The target is an Fe-S oxidoreductase from Chloroflexota. The site on it combines hydrophobic helix faces, several strands and a loop rich in proline and aromatic residues.

Target sequence: MTTHDYESEEIFKLDLEKYGVTHLEGENILTLNEQAMDTLLEALGNDDISLTVSLPCTPDVMFELLSTSECRRCGKCCQPNPLNPASPGIEVFKEELTEIARYLQVPYEMIEKKTMPGKFVPHPFGWTGLSSTRWLPLPCPFFDYEQNICGIHSVRPVVCRIHPIIFIGDNSSFSIKLNCDYGKDLIKTAYDRVKKNDPDCEIIL

The starting design is a 76-residue minibinder, with an N-terminal loop and three helices: SFFFGINIVQYVIFRLRLKYEDKKDVLEDLKKFKEFLTKLYEKEKGKMSEEDREYMEDQIKFAKRFIRELKEYLGL

A model of the two together, with the target as the first chain:
């Protein structure tokens, strides 16, 4: 589920009003100076708002984005999205749950019982054949509330590894969730790249 | 969708970069993954919905393009 379902669109517009930036809806925010960009990202980063980055998904772009920053372990992606209360959570592969069980040194069945049945799909990790999935609910049962971080970070599922990057439509562009501290770093990297060498790039609010 | 919300290129880059750290290894594993997807599509396309077939075709097309671009990036 994207952050732009029916309830998300209504709350998104209310949040733009709340922060006084309704004039930026659908606009290319790269025209803002760096200080204005930082102010915008801080103001909007407390809500589940995604920015759309219109960058080509090429090796040089992807390697730059993936190499300039890393997850700050803020824990925000481990919590439910209040804008989508019906969400079953995060879809994960059985093989990923097996790795979590091994990491936590518990029987697989203890991990499996914290999940709901999923579906039977091709495995995208390069293994042959089909695999089953399960739904890992949010709030995530593996979140460490004492340290306020993911308790399984080193073995987290691929969905959690690619967060906050979400592809929209075809493979020509991607979206980045703003309520993620790593997401703010990625947006600033995209902003700096456009200022430097990609005049056709857009970051649309 | 048929793919669990993951882009094939993002998956390959993210996974292989963490494991191998050599971009030539990324190229070789991406070639293998594209071959896997092509074979899976040929085997299963009769059972797929139109939406899933379109998605698989787009991912295979993108993988071919990304492989070409990665070769160029590496000077190969």

Every structure and binding outcome here is computed, not measured. Each variant is made from the best design so far, called the incumbent, and compared with it. Edited residues belong to the binder, and the residues they contact belong to the target.

## Variant 1: F66K

In the binder's third helix, F66 rests on the target's C57, T58 and P59. Is F66K predicted to favour binding?

Result: No, it is strongly unfavourable. The variant cannot be placed on the target with confidence. A charged, flexible lysine is probably a poor substitute for a ring on this largely nonpolar patch.

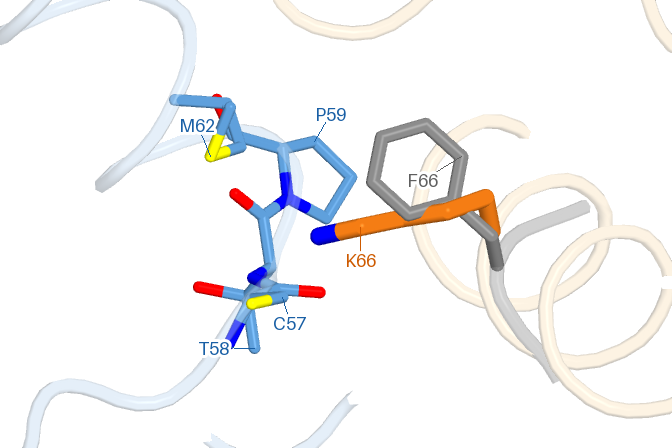
F66K laid onto the earlier pose near C57, T58 and P59, with the old side chain gray, the new one orange and target residues blue. These views use one predicted model apiece and draw its polar contacts as dashes; a bond that most other predictions lack is treated as absent in the text.

## Variant 2: F3N + G5P + F36Y + L40F

In the binder's loop, F3 touches P124 and G5 has no lasting partner. In its second helix, F36 meets W127 and T128, and L40 meets P122. Predicted gain, loss or no change?

Result: Gain, and this becomes the incumbent. The pose shifts, N3 and Y36 hydrogen-bond to the backbone of F120 and H123 respectively, and P5 and F40 lie against P122. Pairing with the target's backbone may help, but no single edit can take the credit.

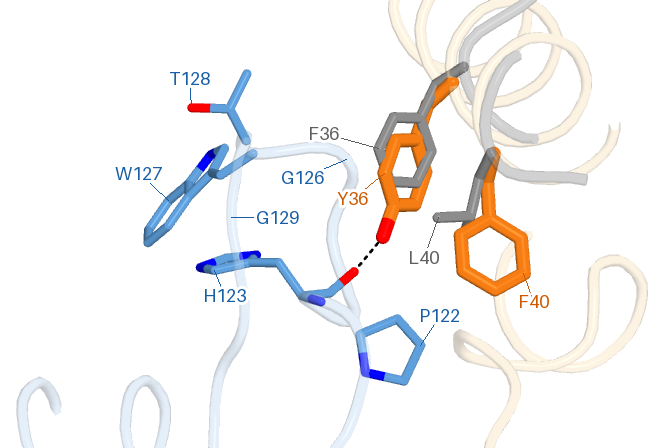
F36Y and L40F beside the target's P122, H123 and W127.

## Variant 3: F66Y

F66Y adds a hydroxyl to the ring that covers C57, T58 and P59. Is that bad news for predicted binding?

Result: Yes, it's bad news. In a shifted pose, Y66 retains only P59. The patch seems to prefer a purely nonpolar ring.

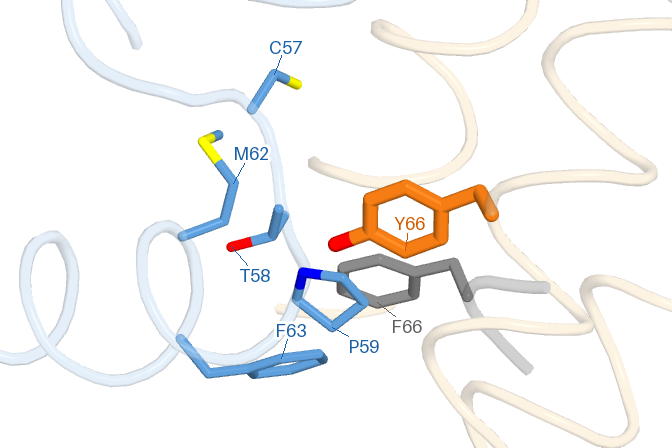
F66Y near the target's C57, T58 and P59.

## Variant 4: L70K

One helical turn further on, the binder's L70 sits against P59 and F63. Is L70K a predicted upgrade?

Result: No, it's a large downgrade. The binder adopts a different pose, with K70 against W127. The original hydrophobic spot probably cannot accommodate the charge.

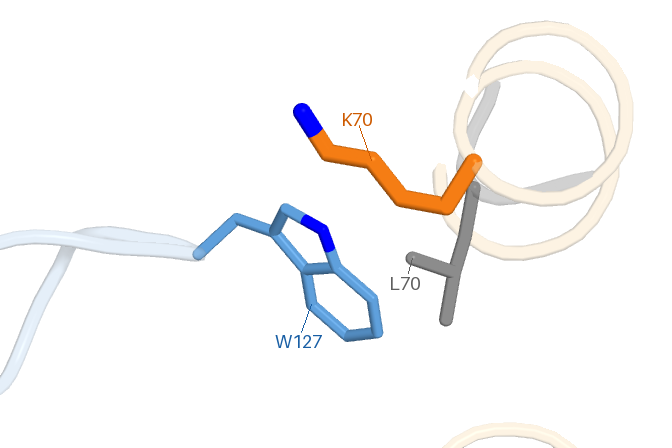
L70K by the target's W127, with the old binder laid onto the new pose.

## Variant 5: R17M

In the binder's first helix, R17 touches L66, R161 and Y182 and hydrogen-bonds to the backbone of R161 and H163. Is R17M expected to be favourable?

Result: Yes, favourable, and it is carried forward. The pose shifts and M17 settles onto M62, F63 and L66, while the binder's D29 and K32 reach W127. A flexible hydrophobic chain here appears to be worth more than arginine's hydrogen bonds.

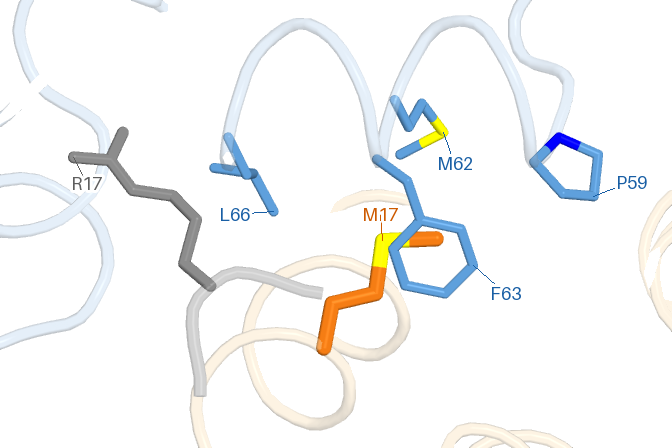
R17M near the target's M62, F63 and L66, with the old binder laid onto the new pose.

## Variant 6: M17F

M17F puts a ring where methionine meets M62, F63 and L66. Gain, loss or no change in modelled binding?

Result: Loss. F17 has the same partners, so the contacts do not explain it. A rigid ring may simply fit less well.

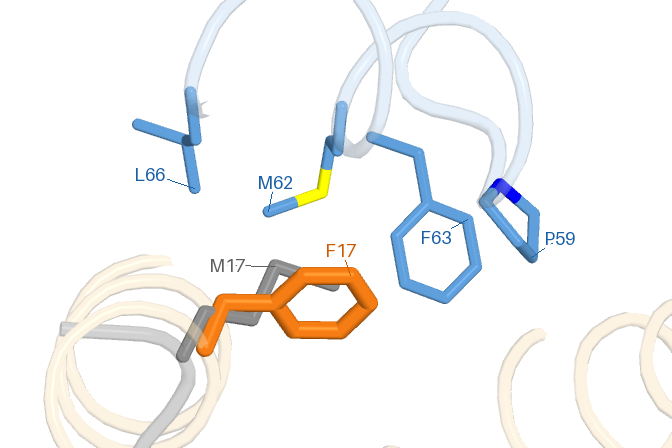
M17F beside the target's M62, F63 and L66.

## Variant 7: I6M + Y11M + L18E + Y36Q

The binder's I6 touches F93, and L18 touches R161. Y11 lies among F93, P124, F125, V158 and F167 and hydrogen-bonds to E96, while Y36 grips the loop from P122 to G129. Is this set bad news for predicted binding?

Result: Yes, very bad news. The pose shifts, M6 loses contact, M11 keeps only F93 and V158, and Q36 holds only W127. E18 forms a salt bridge with R161, which probably cannot offset so much lost packing.

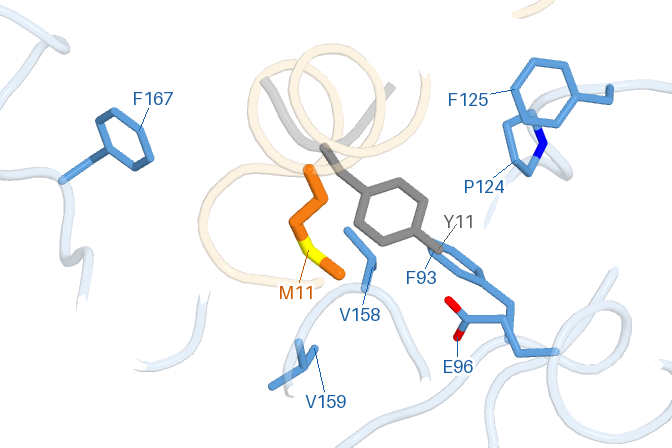
Y11M among the target's F93, E96, F125 and V158.

## Variant 8: F2H + P5A + F62V + E69F

The binder's F2 grazes F120 and L130, and P5 brushes E91, K119 and V121. In its third helix, F62 contacts C57 and N171, and E69 contacts P59. Do these edits make a predicted upgrade?

Result: No, a large downgrade. In a shifted pose, H2 has no stable partner, A5 and V62 hardly reach the target, and F69 moves to M62. Shrinking F62 may contribute, though it is not tested alone.

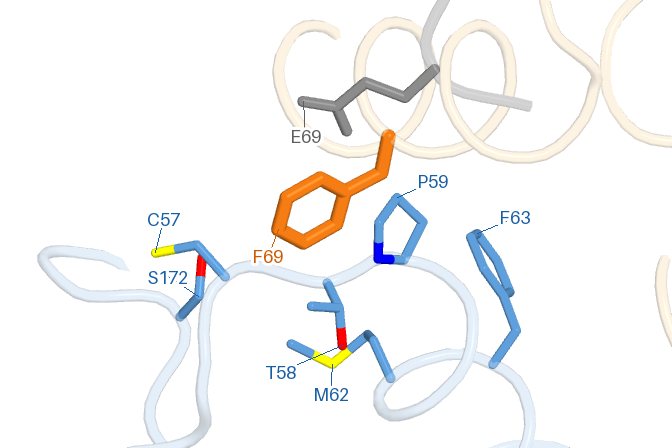
E69F near the target's P59 and M62.

## Variant 9: Q10V

In the first helix, the binder's Q10 leans on F167. Is Q10V predicted to be favourable?

Result: Neutral, so the incumbent stays. V10 also leans on F167, suggesting that glutamine's amide is dispensable in this design.

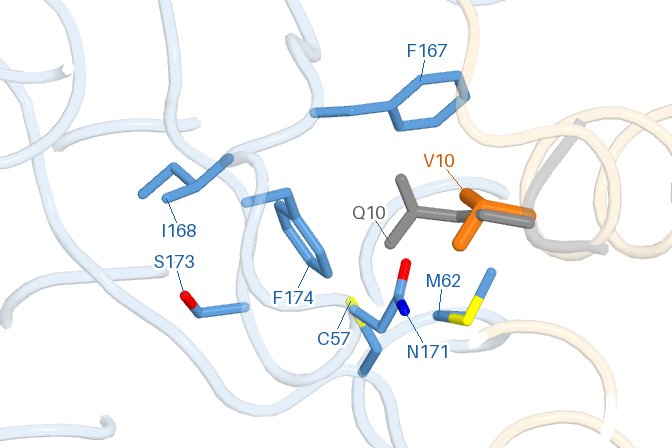
Q10V beside the target's F167.

## Variant 10: P5G + Q10K + R15Y + Y36F

The binder's P5 skims the target and Q10 meets F167. R15 lies on F125 and V158 and hydrogen-bonds to the P124 backbone, as Y36 does to that of H123 and G129. Predicted gain, loss or no change?

Result: No real change, and the edits are not kept. Y15 and F36 preserve the packing without those bonds, G5 stays peripheral, and K10 bonds to the backbone of F167, G169, D170 and S173. Gains and losses may cancel.

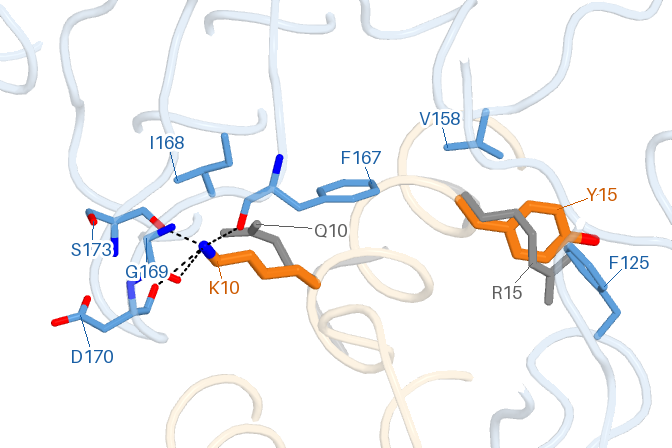
Q10K and R15Y near the target's F125, V158, F167 and G169.

## Variant 11: F4Y + I6Q + R15F + L70D

On the binder, F4 touches P122, I6 touches F93, R15 meets P124, F125 and V158, and L70 covers P59 and F63. Is this combination expected to be bad news for binding?

Result: Yes, it's bad news. Y4 and F15 keep their packing, but F15 lacks the backbone bond, Q6 loses F93 and D70 loses F63. Making hydrophobic contact residues polar is a plausible cause.

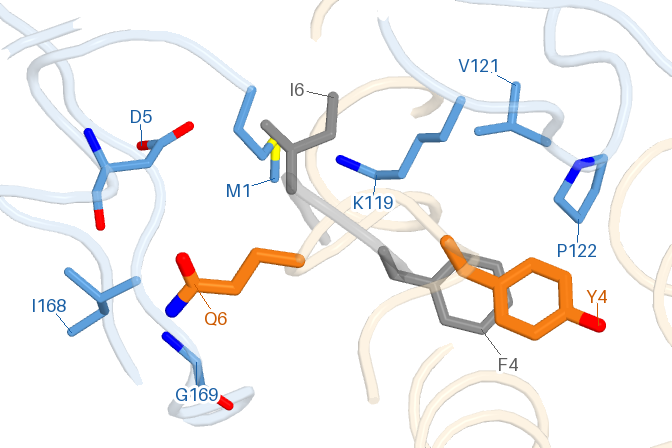
I6Q and F4Y near the target's V121, P122 and I168.

## Variant 12: N3F

The binder's N3 now rests on K119. Is restoring the original phenylalanine with N3F a predicted upgrade?

Result: No, it's a sideways move, and N3 stays. F3 finds no consistent partner, and the binder's F4 and F40 leave P122. Position 3 seems to matter little in this background.

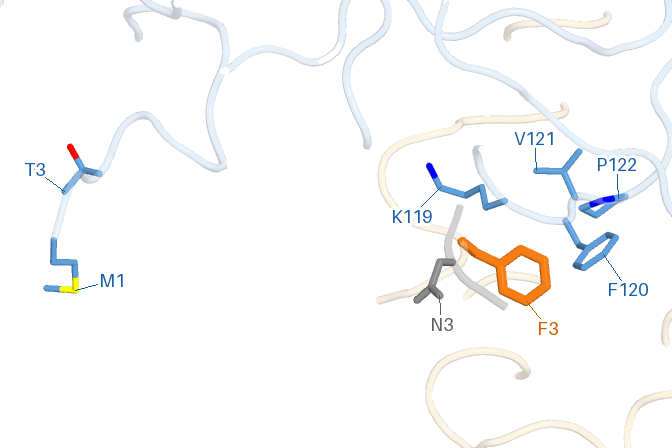
N3F near the target's K119, F120 and P122.

## Variant 13: F4V + K23V + D29W + F40W

The binder's F4 contacts P122. Along its second helix, K23 meets F63, D29 meets W127, and F40 meets P122 and L130. Are these edits predicted to favour binding?

Result: No, they are strongly unfavourable. V23, W29 and W40 keep their partners, but V4 loses contact, the pose shifts and the binder's L70 leaves F63. The bulky tryptophans or the smaller valines could be responsible.

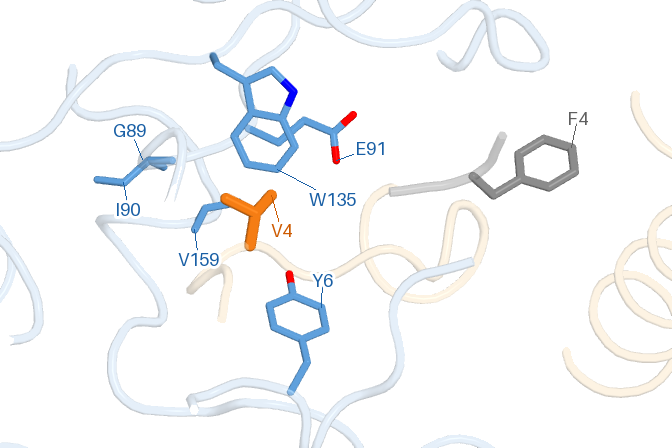
F4V near the target's I90, E91 and W135, with the old binder laid onto the new pose.

## Variant 14: F33M + F66Y + L70K + Y73F

The binder's F33 touches W127, while F66, L70 and Y73 together cover the stretch from C57 to F63, each touching P59. Gain, loss or no change in computed binding?

Result: A large loss. M33 keeps W127, but the pose shifts and F73 disengages. Y66 hydrogen-bonds to D60 and K70 forms a salt bridge with it, apparently a poor trade for covering P59. Both edits also fared worse on their own.

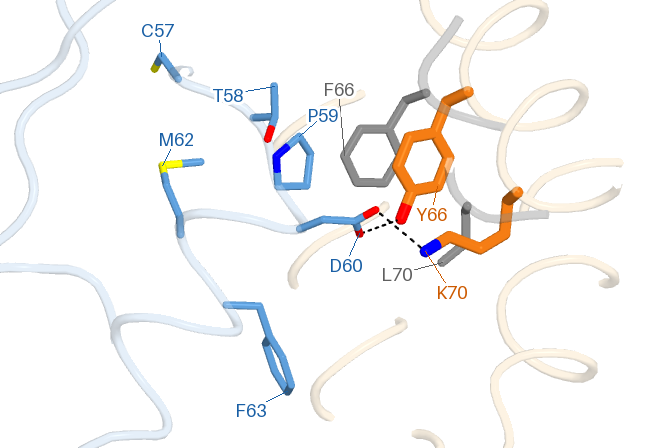
F66Y and L70K around the target's P59, D60 and F63.

## Variant 15: P5G

The binder's P5 only brushes E91, K119 and V121. Is P5G alone bad news for predicted binding?

Result: No, neither good nor bad, and P5 stays. G5 just grazes K119, and the neighbouring F4 picks up V121. Proline's rigidity appears unnecessary here.

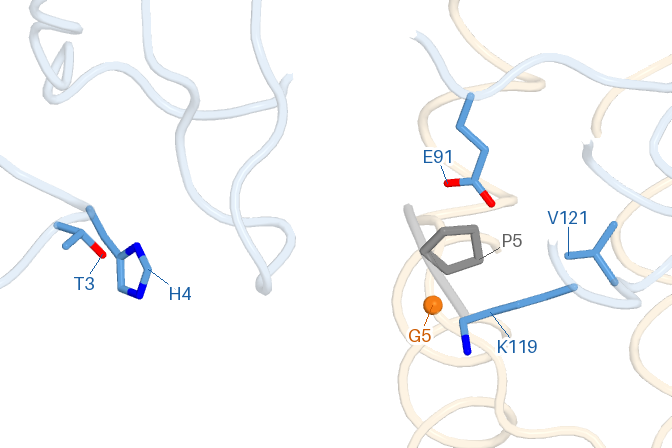
P5G near the target's E91, K119 and V121.

## Variant 16: F14I

In the binder's first helix, F14 is surrounded by M62, L66, I162, I165 and F167. Is F14I a predicted upgrade?

Result: Yes, it's an upgrade and the new incumbent. I14 contacts V158, I162 and F167. The binder's N7 gains hydrogen bonds to D170 and the G169 backbone, and Q10 also bonds to that backbone. The smaller side chain may let the helix seat better.

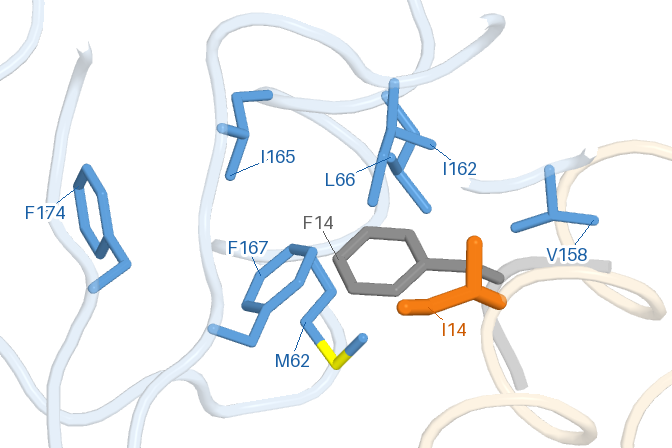
F14I among the target's V158, I162 and F167.

## Variant 17: F66R

The binder's F66 now lies on P59 and M62. Is F66R expected to be favourable for binding?

Result: No, unfavourable. R66 trades those partners for C57, bonding to its backbone, and the binder's N7 and Q10 lose their bonds to G169. As with lysine and tyrosine, added polarity seems unwelcome here.

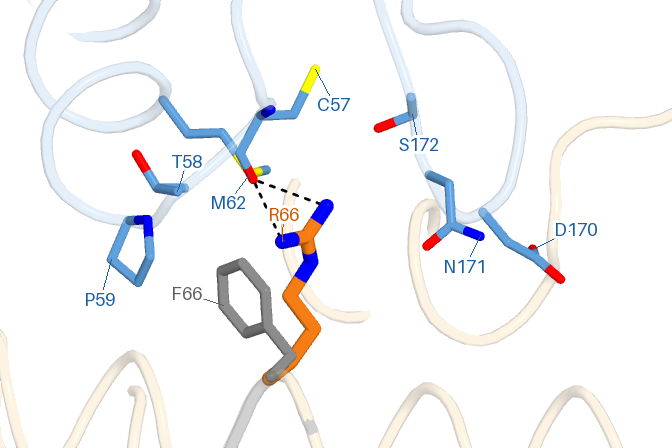
F66R near the target's C57, P59 and M62.

## What this target wants

The best design is variant 16, which carries F3N + G5P + F14I + R17M + F36Y + L40F. It is predicted to bind far better than the start, with a confidently modelled interface.

Final sequence: SFNFPINIVQYVIIRLMLKYEDKKDVLEDLKKFKEYLTKFYEKEKGKMSEEDREYMEDQIKFAKRFIRELKEYLGL

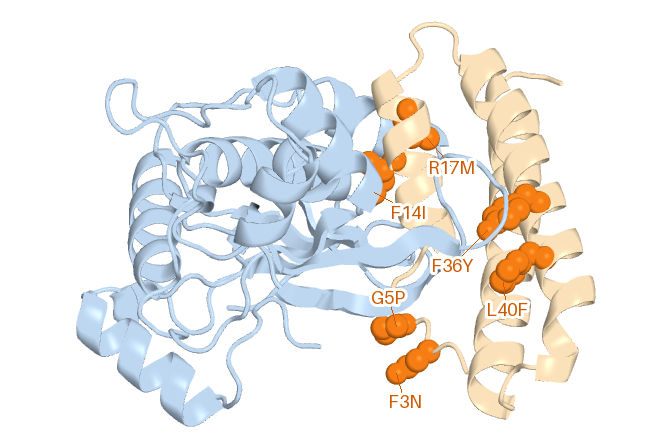
The final complex, with the target pale blue, the binder pale orange and side chains that differ from the start as orange spheres.

The predictions favour hydrophobic cover for the target's P59, M62, F63 and L66. On the binder, that means phenylalanine at 66, leucine at 70, and methionine rather than arginine or phenylalanine at 17. At 14, facing V158, I162 and F167, isoleucine is preferred to a ring.

They also favour keeping aromatics at binder positions 11 and 36, against the target's P122 to T128 loop, and a hydrophobic residue at 6 against F93, though this evidence comes only from combined edits. Positions 3, 5 and 10 appear more forgiving.

Avoid polar or charged groups at 66 and 70, and be wary of giving up packing for a salt bridge. In these predictions, new bridges to the target's D60 or R161 do not rescue variants that lose their hydrophobic contacts.